The surface this binder covers on a bacterial type II toxin-antitoxin system RelE/ParE family toxin runs from an exposed strand across neighboring helices, where hydrophobic side chains lie beside a cluster of glutamates. All structures and binding effects here are computed, not measured.

Target sequence: MIRKIISYKENFVSFYRKQNEKIQEKIEYAFDLVRYEKQVPKKFFKYLENTNGIYEIRVITTFKSIRILCFFDKGQLVVLTNCFIKKTQKTPKKEIKLAEKLKKEYLTEKYGGK

Starting minibinder, 63 residues: QLLKASAAELRRVASRNYDALIRRYPEKFRFFGTGPDNRALVYAFMERFLRRNPEIYEKFAGQ

Modelled complex:
């Protein structure tokens, strides 16, 4: 195991519990790649250009495209923030801004906000 | 039999056996990090794991 995954607040868990079994299986597969693979294929995990350190875990199914926004804390800790069903080709700026806000809140809570 | 277990029953079994499940299946659960603020994520994955593994569910639900 190379990376650990945690969730900040209830955004991801609330979304995950609403998904059917097939979607949940594909999310777990993507998480296993993030946990164990030294190099995760960009199909599943990529940095979002021009953001403050926001990455995207990507889960694509026949009927919908799921994006889970996250960032790295010290070491190999992946912190999940918000997630959504992608309706367009570009990640909505409002989702990126929310993820950046949640990242700042998390780091302030953990490290005292300097 | 497991197809009839409710989400509440799966949650109860997961919460009562949280430490035991992490200890027995660390490849599944230890990577979720430590601390109480990540329990909701771990419970969600434990519930799915138990739902898909009825023999394991029975072991932990039985006592």
């Amino acid at each position: 195991m190379i990376r650990k995954i945690i969730s900040y607040k209830e955004n991801f868990v609330s979304f995950y519990r609403k998904q059917n079994e097939k979607i949940q299986e594909k999310i777990e597969y993507a998480f296993d790649l993030v946990r164990y693979e030294k190099q995760v294929p960009k199909k599943f995990f990529k940095y979002l250009e021009n953001t403050n350190g926001i990455y995207e875990i990507r889960v694509i199914t026949t009927f919908k495209s799921i994006r889970i926004l996250c960032f790295f804390d010290k070491g190999q800790l992946v912190v999940l923030t918000n997630c959504f069903i992608k309706k367009t080709q570009k990640t909505p700026k409002k989702e990126i801004k929310l993820a950046e806000k949640l990242k700042k809140e998390y780091l302030t809570e953990k490290y005292g906000g300097k | 039999q497991l197809l009839k277990a409710s989400a509440a029953e799966l949650r109860r079994v997961a919460s009562r056996n949280y430490d035991a499940l992490i200890r027995r299946y660390p490849e599944k659960f230890r990577f979720f990090g430590t601390g109480p603020d990540n329990r909701a994520l771990v419970y969600a994955f434990m519930e799915r794991f138990l739902r898909r593994n009825p023999e394991i569910y029975e072991k932990f639900a039985g006592q």

A binder loop lies along target Ile5 to Ser7, while the binder's second helix crosses target Phe12, Val13 and Tyr16 and reaches target Glu21 and Glu28. Every swap is made in the binder, and each mutant is compared with the template, the best design so far.

The predicted effect of swapping aspartate 37 to glutamate is detrimental. Binder Asp37 sits in the loop and only grazes target Ser7. The longer acid leaves the binder without a reliable placement, which so marginal a contact does not explain.

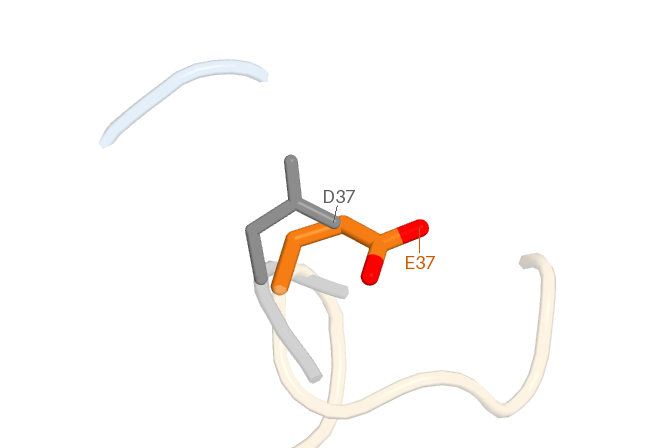
Aspartate 37 to glutamate, with the old side chain gray and the new one orange; target residues, blue in close-ups, are too distant to appear here. The close-ups each come from a single predicted structure, whose polar contacts are dashed; only those that persist from model to model count as bonds in the text.

In the model, tryptophan in place of phenylalanine 45 renders the binder far less sticky toward the target. From the second helix, Phe45 rests against target Tyr16, Glu28 and Phe31. The mutant cannot be placed with confidence, suggesting that the double ring is too large for this space.

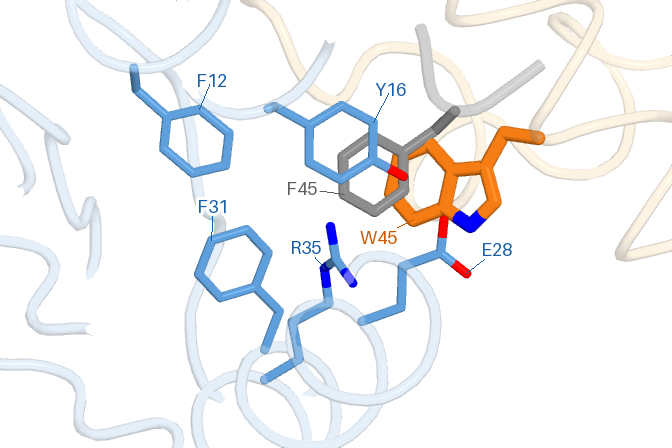
Phenylalanine 45 to tryptophan, among target Phe12, Tyr16, Glu28, Phe31 and Arg35.

With phenylalanine 45 to threonine, predicted binding weakens sharply. No dependable complex emerges here either. Threonine is short, polar and branched near the backbone, so it probably cannot cover the surface that the ring buries.

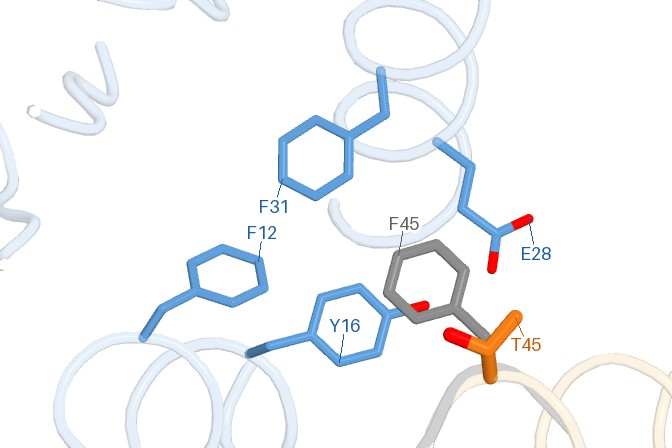
Phenylalanine 45 to threonine, overlaid on the template's pose beside target Phe12, Tyr16, Glu28 and Phe31.

The expected effect of combining phenylalanine 31 to tryptophan, glutamate 47 to tyrosine and arginine 48 to histidine is strongly detrimental. In the template, the binder's loop residue Phe31 touches target Met1 and Arg35 and shares a backbone hydrogen bond with target Ile5. On the second helix, Glu47 forms a salt bridge with target Arg17, as Arg48 does with target Glu21 and Glu28. Losing these charge pairs could explain the result, but the mutant's pose is uncertain and no swap is isolated.

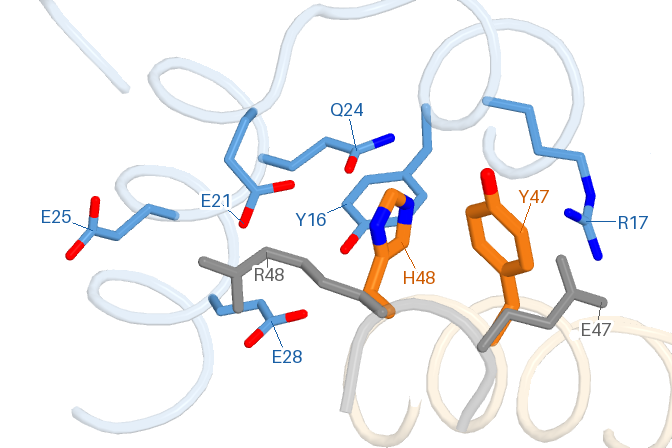
Arginine 48 to histidine and glutamate 47 to tyrosine, overlaid on the template's pose near target Arg17, Glu21 and Glu28.

Swapping arginine 11 to glutamate, glutamate 27 to asparagine and glutamate 47 to tyrosine makes the modelled binder much less sticky. Arg11, on the first helix, sits near the like charge of target Arg17, and loop residue Glu27 makes backbone hydrogen bonding contact with target Arg35 and Tyr36. The mutant has no settled pose. It shares Tyr47 with the previous one, which casts suspicion on that swap without proving it responsible.

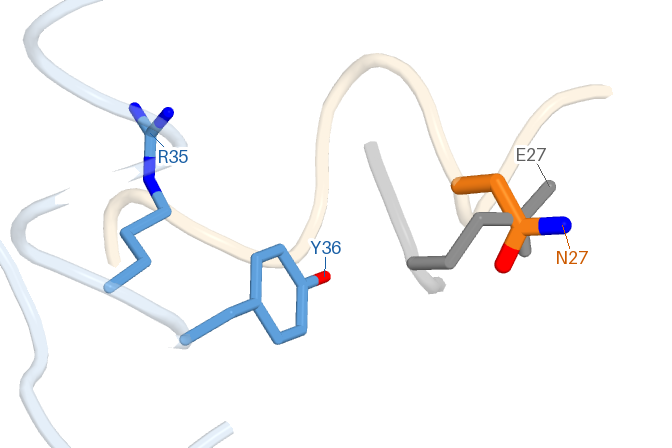
Glutamate 27 to asparagine, beside target Arg35 and Tyr36.

With phenylalanine 32 to methionine, asparagine 38 to leucine and alanine 44 to phenylalanine, computed binding falls steeply. In the template's loop, Phe32 brushes target Ile5 and Ile6, while Asn38 leans on target Ile6 and hydrogen bonds to the backbone of target Ser7. Ala44, on the second helix, meets target Tyr16. Leucine's side chain cannot make that hydrogen bond and a ring at 44 may crowd the helix, though there is no trustworthy pose to confirm either cause.

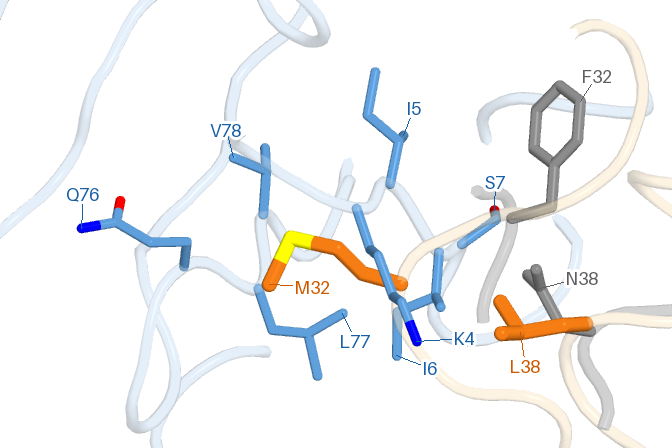
Phenylalanine 32 to methionine and asparagine 38 to leucine, overlaid on the template's pose along target Lys4 to Ser7.

The predicted effect of alanine 44 to glutamine is severely detrimental. The binder no longer docks convincingly. Alanine's methyl group lets a helix lie close to its partner, and the gap beside target Tyr16 probably has no room for a longer side chain.

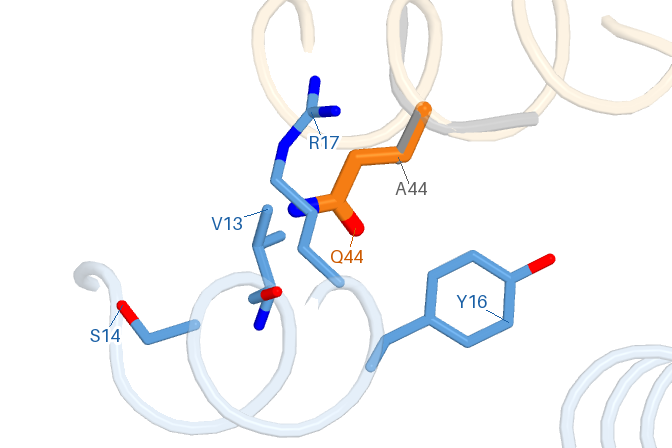
Alanine 44 to glutamine, overlaid on the template's pose near target Val13, Tyr16 and Arg17.

In the prediction, arginine 48 to lysine leaves the binder far less sticky. Besides its salt bridges, Arg48 lies against target Gln24, Glu25 and Glu28. Lysine keeps the charge yet yields no reliable pose, so arginine's reach and broad, hydrogen bonding tip seem necessary to span target Glu21 and Glu28.

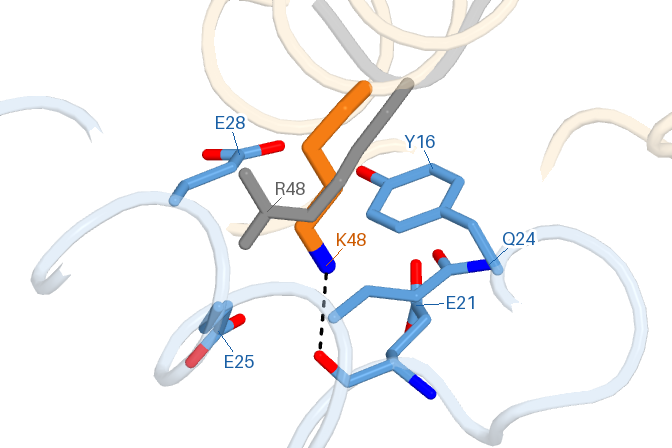
Arginine 48 to lysine, facing target Glu21, Gln24, Glu25 and Glu28.

With tyrosine 43 to valine, predicted binding improves. Either residue at this second-helix position only skims target Arg17. Elsewhere, binder Arg11 now settles against that arginine, and binder Phe31 loses contact with target Arg35. The benefit may be indirect, with the smaller side chain letting its neighbors adjust. Val43 is carried into the template.

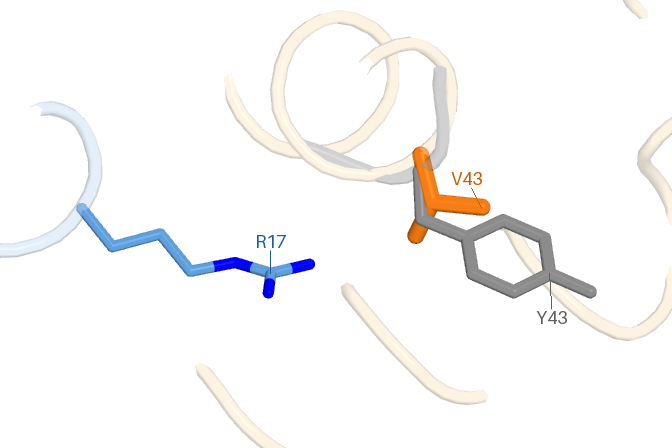
Tyrosine 43 to valine, beside target Arg17.

The computed effect of leucine 21 to isoleucine, phenylalanine 31 to aspartate and phenylalanine 45 to leucine together is beneficial. Position 21, on the first helix, has no lasting target contact before or after. Position 31 trades contact with target Tyr36 for target Met1. Leu45 still fits against target Tyr16 and Glu28 but no longer reaches target Phe31, so a ring is evidently dispensable here. The contacts do not reveal which swap helps, and all three join the template.

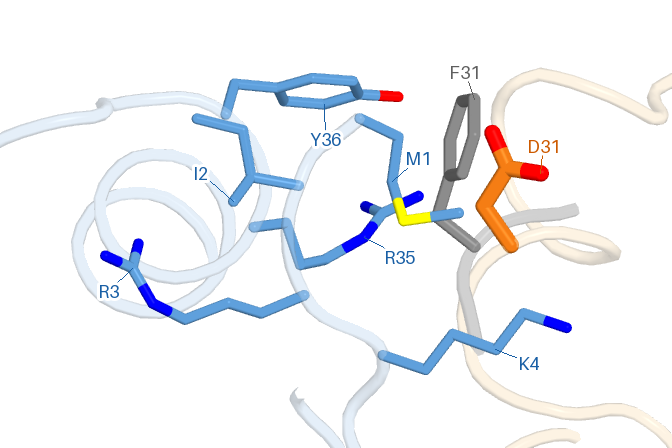
Phenylalanine 31 to aspartate, near target Met1, Arg35 and Tyr36.

Alanine 44 to tyrosine, leucine 45 to histidine and arginine 48 to asparagine render the modelled binder much less sticky. These swaps put bulk where Ala44 meets target Tyr16 and Arg17, add polarity at Leu45 and remove the charge behind Arg48's salt bridges. Any of them might account for the lack of a credible pose.

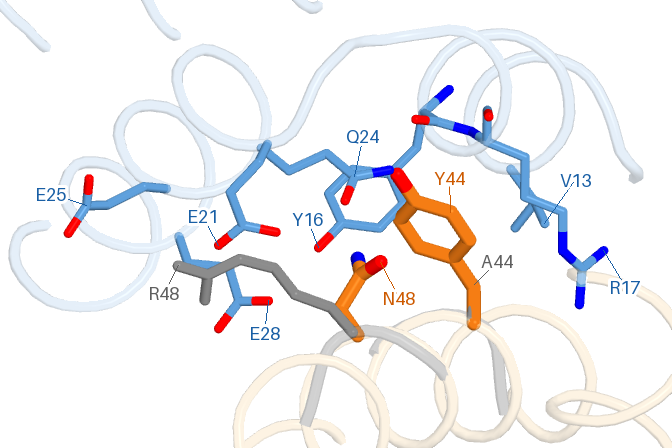
Alanine 44 to tyrosine and arginine 48 to asparagine, overlaid on the template's pose near target Tyr16, Arg17, Glu21 and Glu28.

With arginine 11 to glutamate, predicted binding holds about steady. Arg11 touches target Arg17 despite their like charges, whereas Glu11 forms a salt bridge with it. Exposed charge pairs often earn little because water competes for them, and the lost packing may offset any gain. The template keeps Arg11.

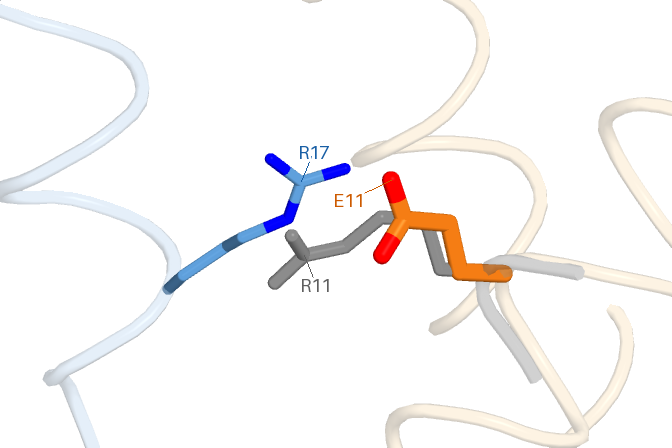
Arginine 11 to glutamate, opposite target Arg17.

The expected effect of phenylalanine 32 to tyrosine, asparagine 38 to methionine and leucine 45 to tyrosine is heavily detrimental. In the current template, Phe32 nestles against target Ile5, Phe31 and Arg35, and Asn38 hydrogen bonds to the backbone of target Ile5 and Ser7. The mutant's placement is unresolved. Methionine gives up the bonding amide, and either tyrosine may force a hydroxyl into a tightly packed spot.

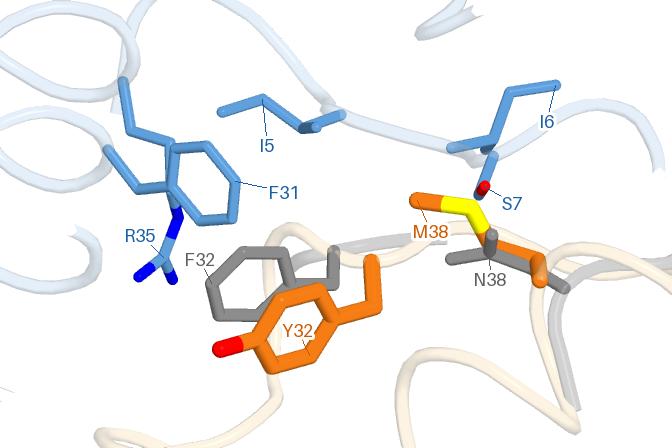
Phenylalanine 32 to tyrosine and asparagine 38 to methionine, with target Ile5 to Ser7, Phe31 and Arg35.

In the model, aspartate 31 to glycine makes the binder stickier. Asp31 touches target Met1, while Gly31 restores the backbone hydrogen bond to target Ile5 seen in the starting design. Binder Leu41 meanwhile loses its contact with that isoleucine. Glycine's flexibility plausibly helps the loop align with the target strand, and Gly31 enters the template.

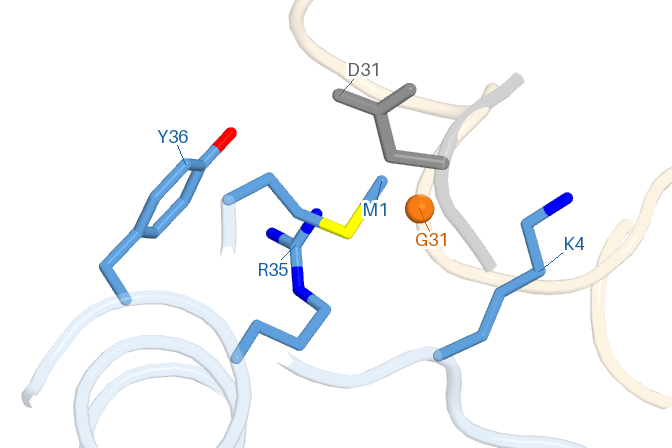
Aspartate 31 to glycine, near target Met1, Lys4, Arg35 and Tyr36.

With alanine 44 to tyrosine alone, computed binding weakens greatly. The snug fit against target Tyr16 and Arg17 gives way to an uncertain pose. Since glutamine fares similarly, size is the likely problem.

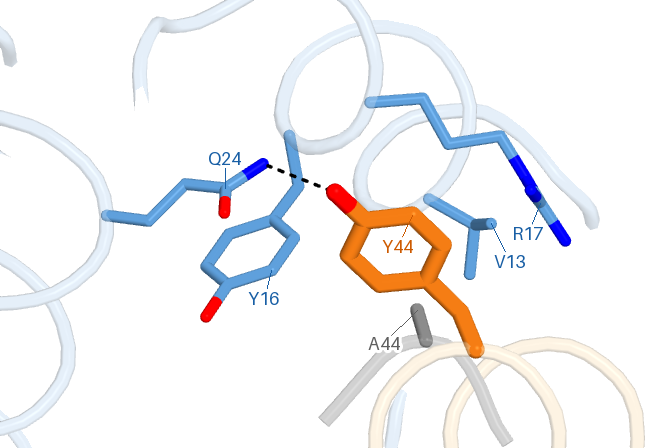
Alanine 44 to tyrosine, among target Val13, Tyr16, Arg17 and Gln24.

The predicted effect of phenylalanine 32 to isoleucine is detrimental. Ile32 keeps contact with target Arg35 but loses target Ile5 and Phe31, and binder Arg48 no longer lies against target Glu28. Hydrophobic character alone seems insufficient without the ring's reach and flat face.

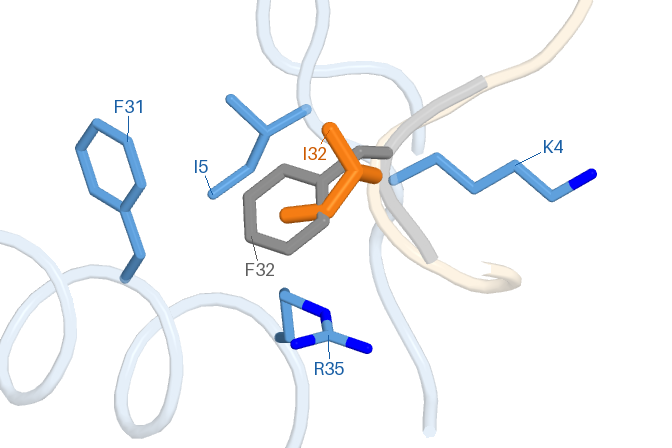
Phenylalanine 32 to isoleucine, beside target Lys4, Ile5, Phe31 and Arg35.

Leucine 45 to valine is expected to make the binder less sticky. Valine scarcely reaches target Tyr16 and Glu28, where leucine sits firmly. A new backbone hydrogen bond from binder Lys28 to target Arg35 apparently fails to compensate. Like threonine, valine looks too short for this site.

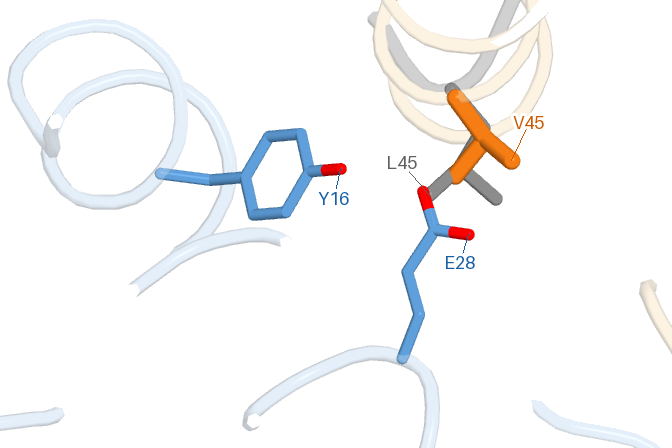
Leucine 45 to valine, with target Tyr16 and Glu28.

With arginine 30 to glutamate, valine 43 to methionine and arginine 48 to aspartate, predicted binding drops sharply. Loop position 30 and helix position 43 remain at the fringe of the interface. Asp48 still touches target Gln24, but the salt bridges vanish and its negative charge approaches target Glu28. Binder Leu2 and Arg11 also lose their packing against target Glu21 and Arg17, respectively. The charge reversal at 48 is the likeliest cause, though it is not tested alone.

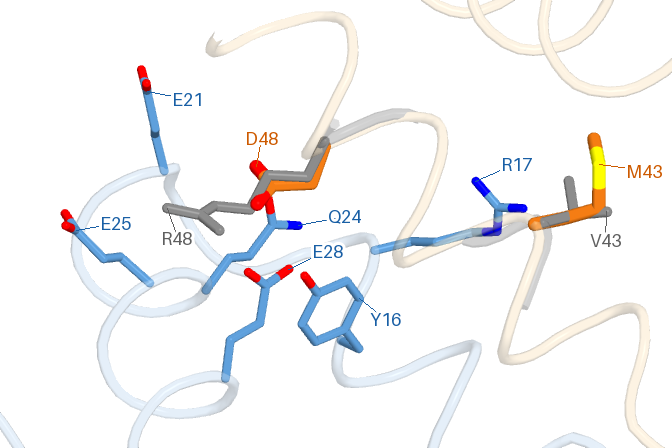
Arginine 48 to aspartate and valine 43 to methionine, near target Arg17, Glu21, Gln24 and Glu28.

The modelled effect of arginine 11 to alanine, leucine 41 to tyrosine and glutamate 47 to aspartate is strongly detrimental. Leu41, on the second helix, sits among target Ile6, Ser7, Phe12 and Val13, while Arg11 and Glu47 both meet target Arg17. Tyrosine may overfill the leucine's site and the shorter residues may fall short of that arginine, but without a dependable pose or single swaps the causes remain entangled.

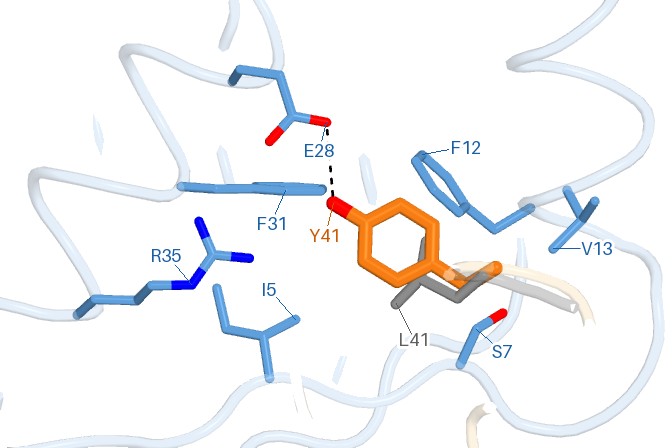
Leucine 41 to tyrosine, among target Ile5, Ser7, Phe12 and Val13.

The best design overall carries leucine 21 to isoleucine, phenylalanine 31 to glycine, tyrosine 43 to valine and phenylalanine 45 to leucine. It is predicted to bind far better than the start, with a confidently modelled interface.

Final sequence: QLLKASAAELRRVASRNYDAIIRRYPEKFRGFGTGPDNRALVVALMERFLRRNPEIYEKFAGQ

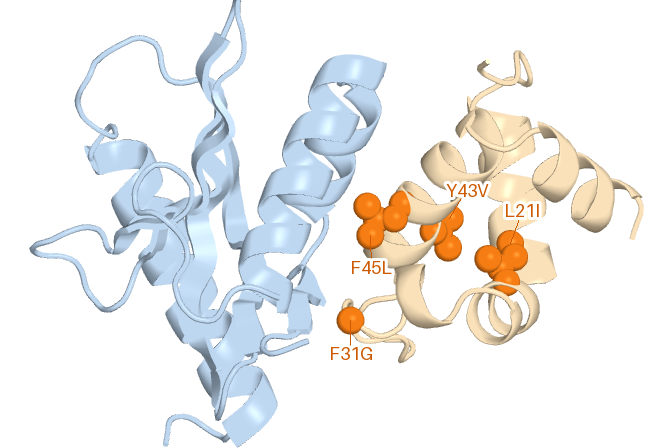
The final complex, with the target pale blue, the binder pale orange and the side chains that differ from the start as orange spheres.

Along the target's strand, the predictions favor a binder loop that hydrogen bonds to the backbone through Gly31 and Asn38, with the ring of Phe32 reaching target Ile5 and Phe31. On the binder's second helix, they favor carefully sized hydrophobic side chains: Ala40 against target Val13, Leu41 against target Phe12 and its neighbors, a small Ala44 against target Tyr16, and Leu45 against target Tyr16 and Glu28. At the edge, valine is preferred to tyrosine at 43. Complementary charges complete the interface, with binder Glu47 pairing with target Arg17, binder Arg48 spanning target Glu21 and Glu28, and binder Arg51 and Arg52 also engaging target Glu21.

The predictions argue against bulk at binder position 44, tryptophan or short branched residues at 45, isoleucine at 32, glutamate at 37 and replacing Arg48, even with lysine. An added salt bridge from position 11 is expected to bring little.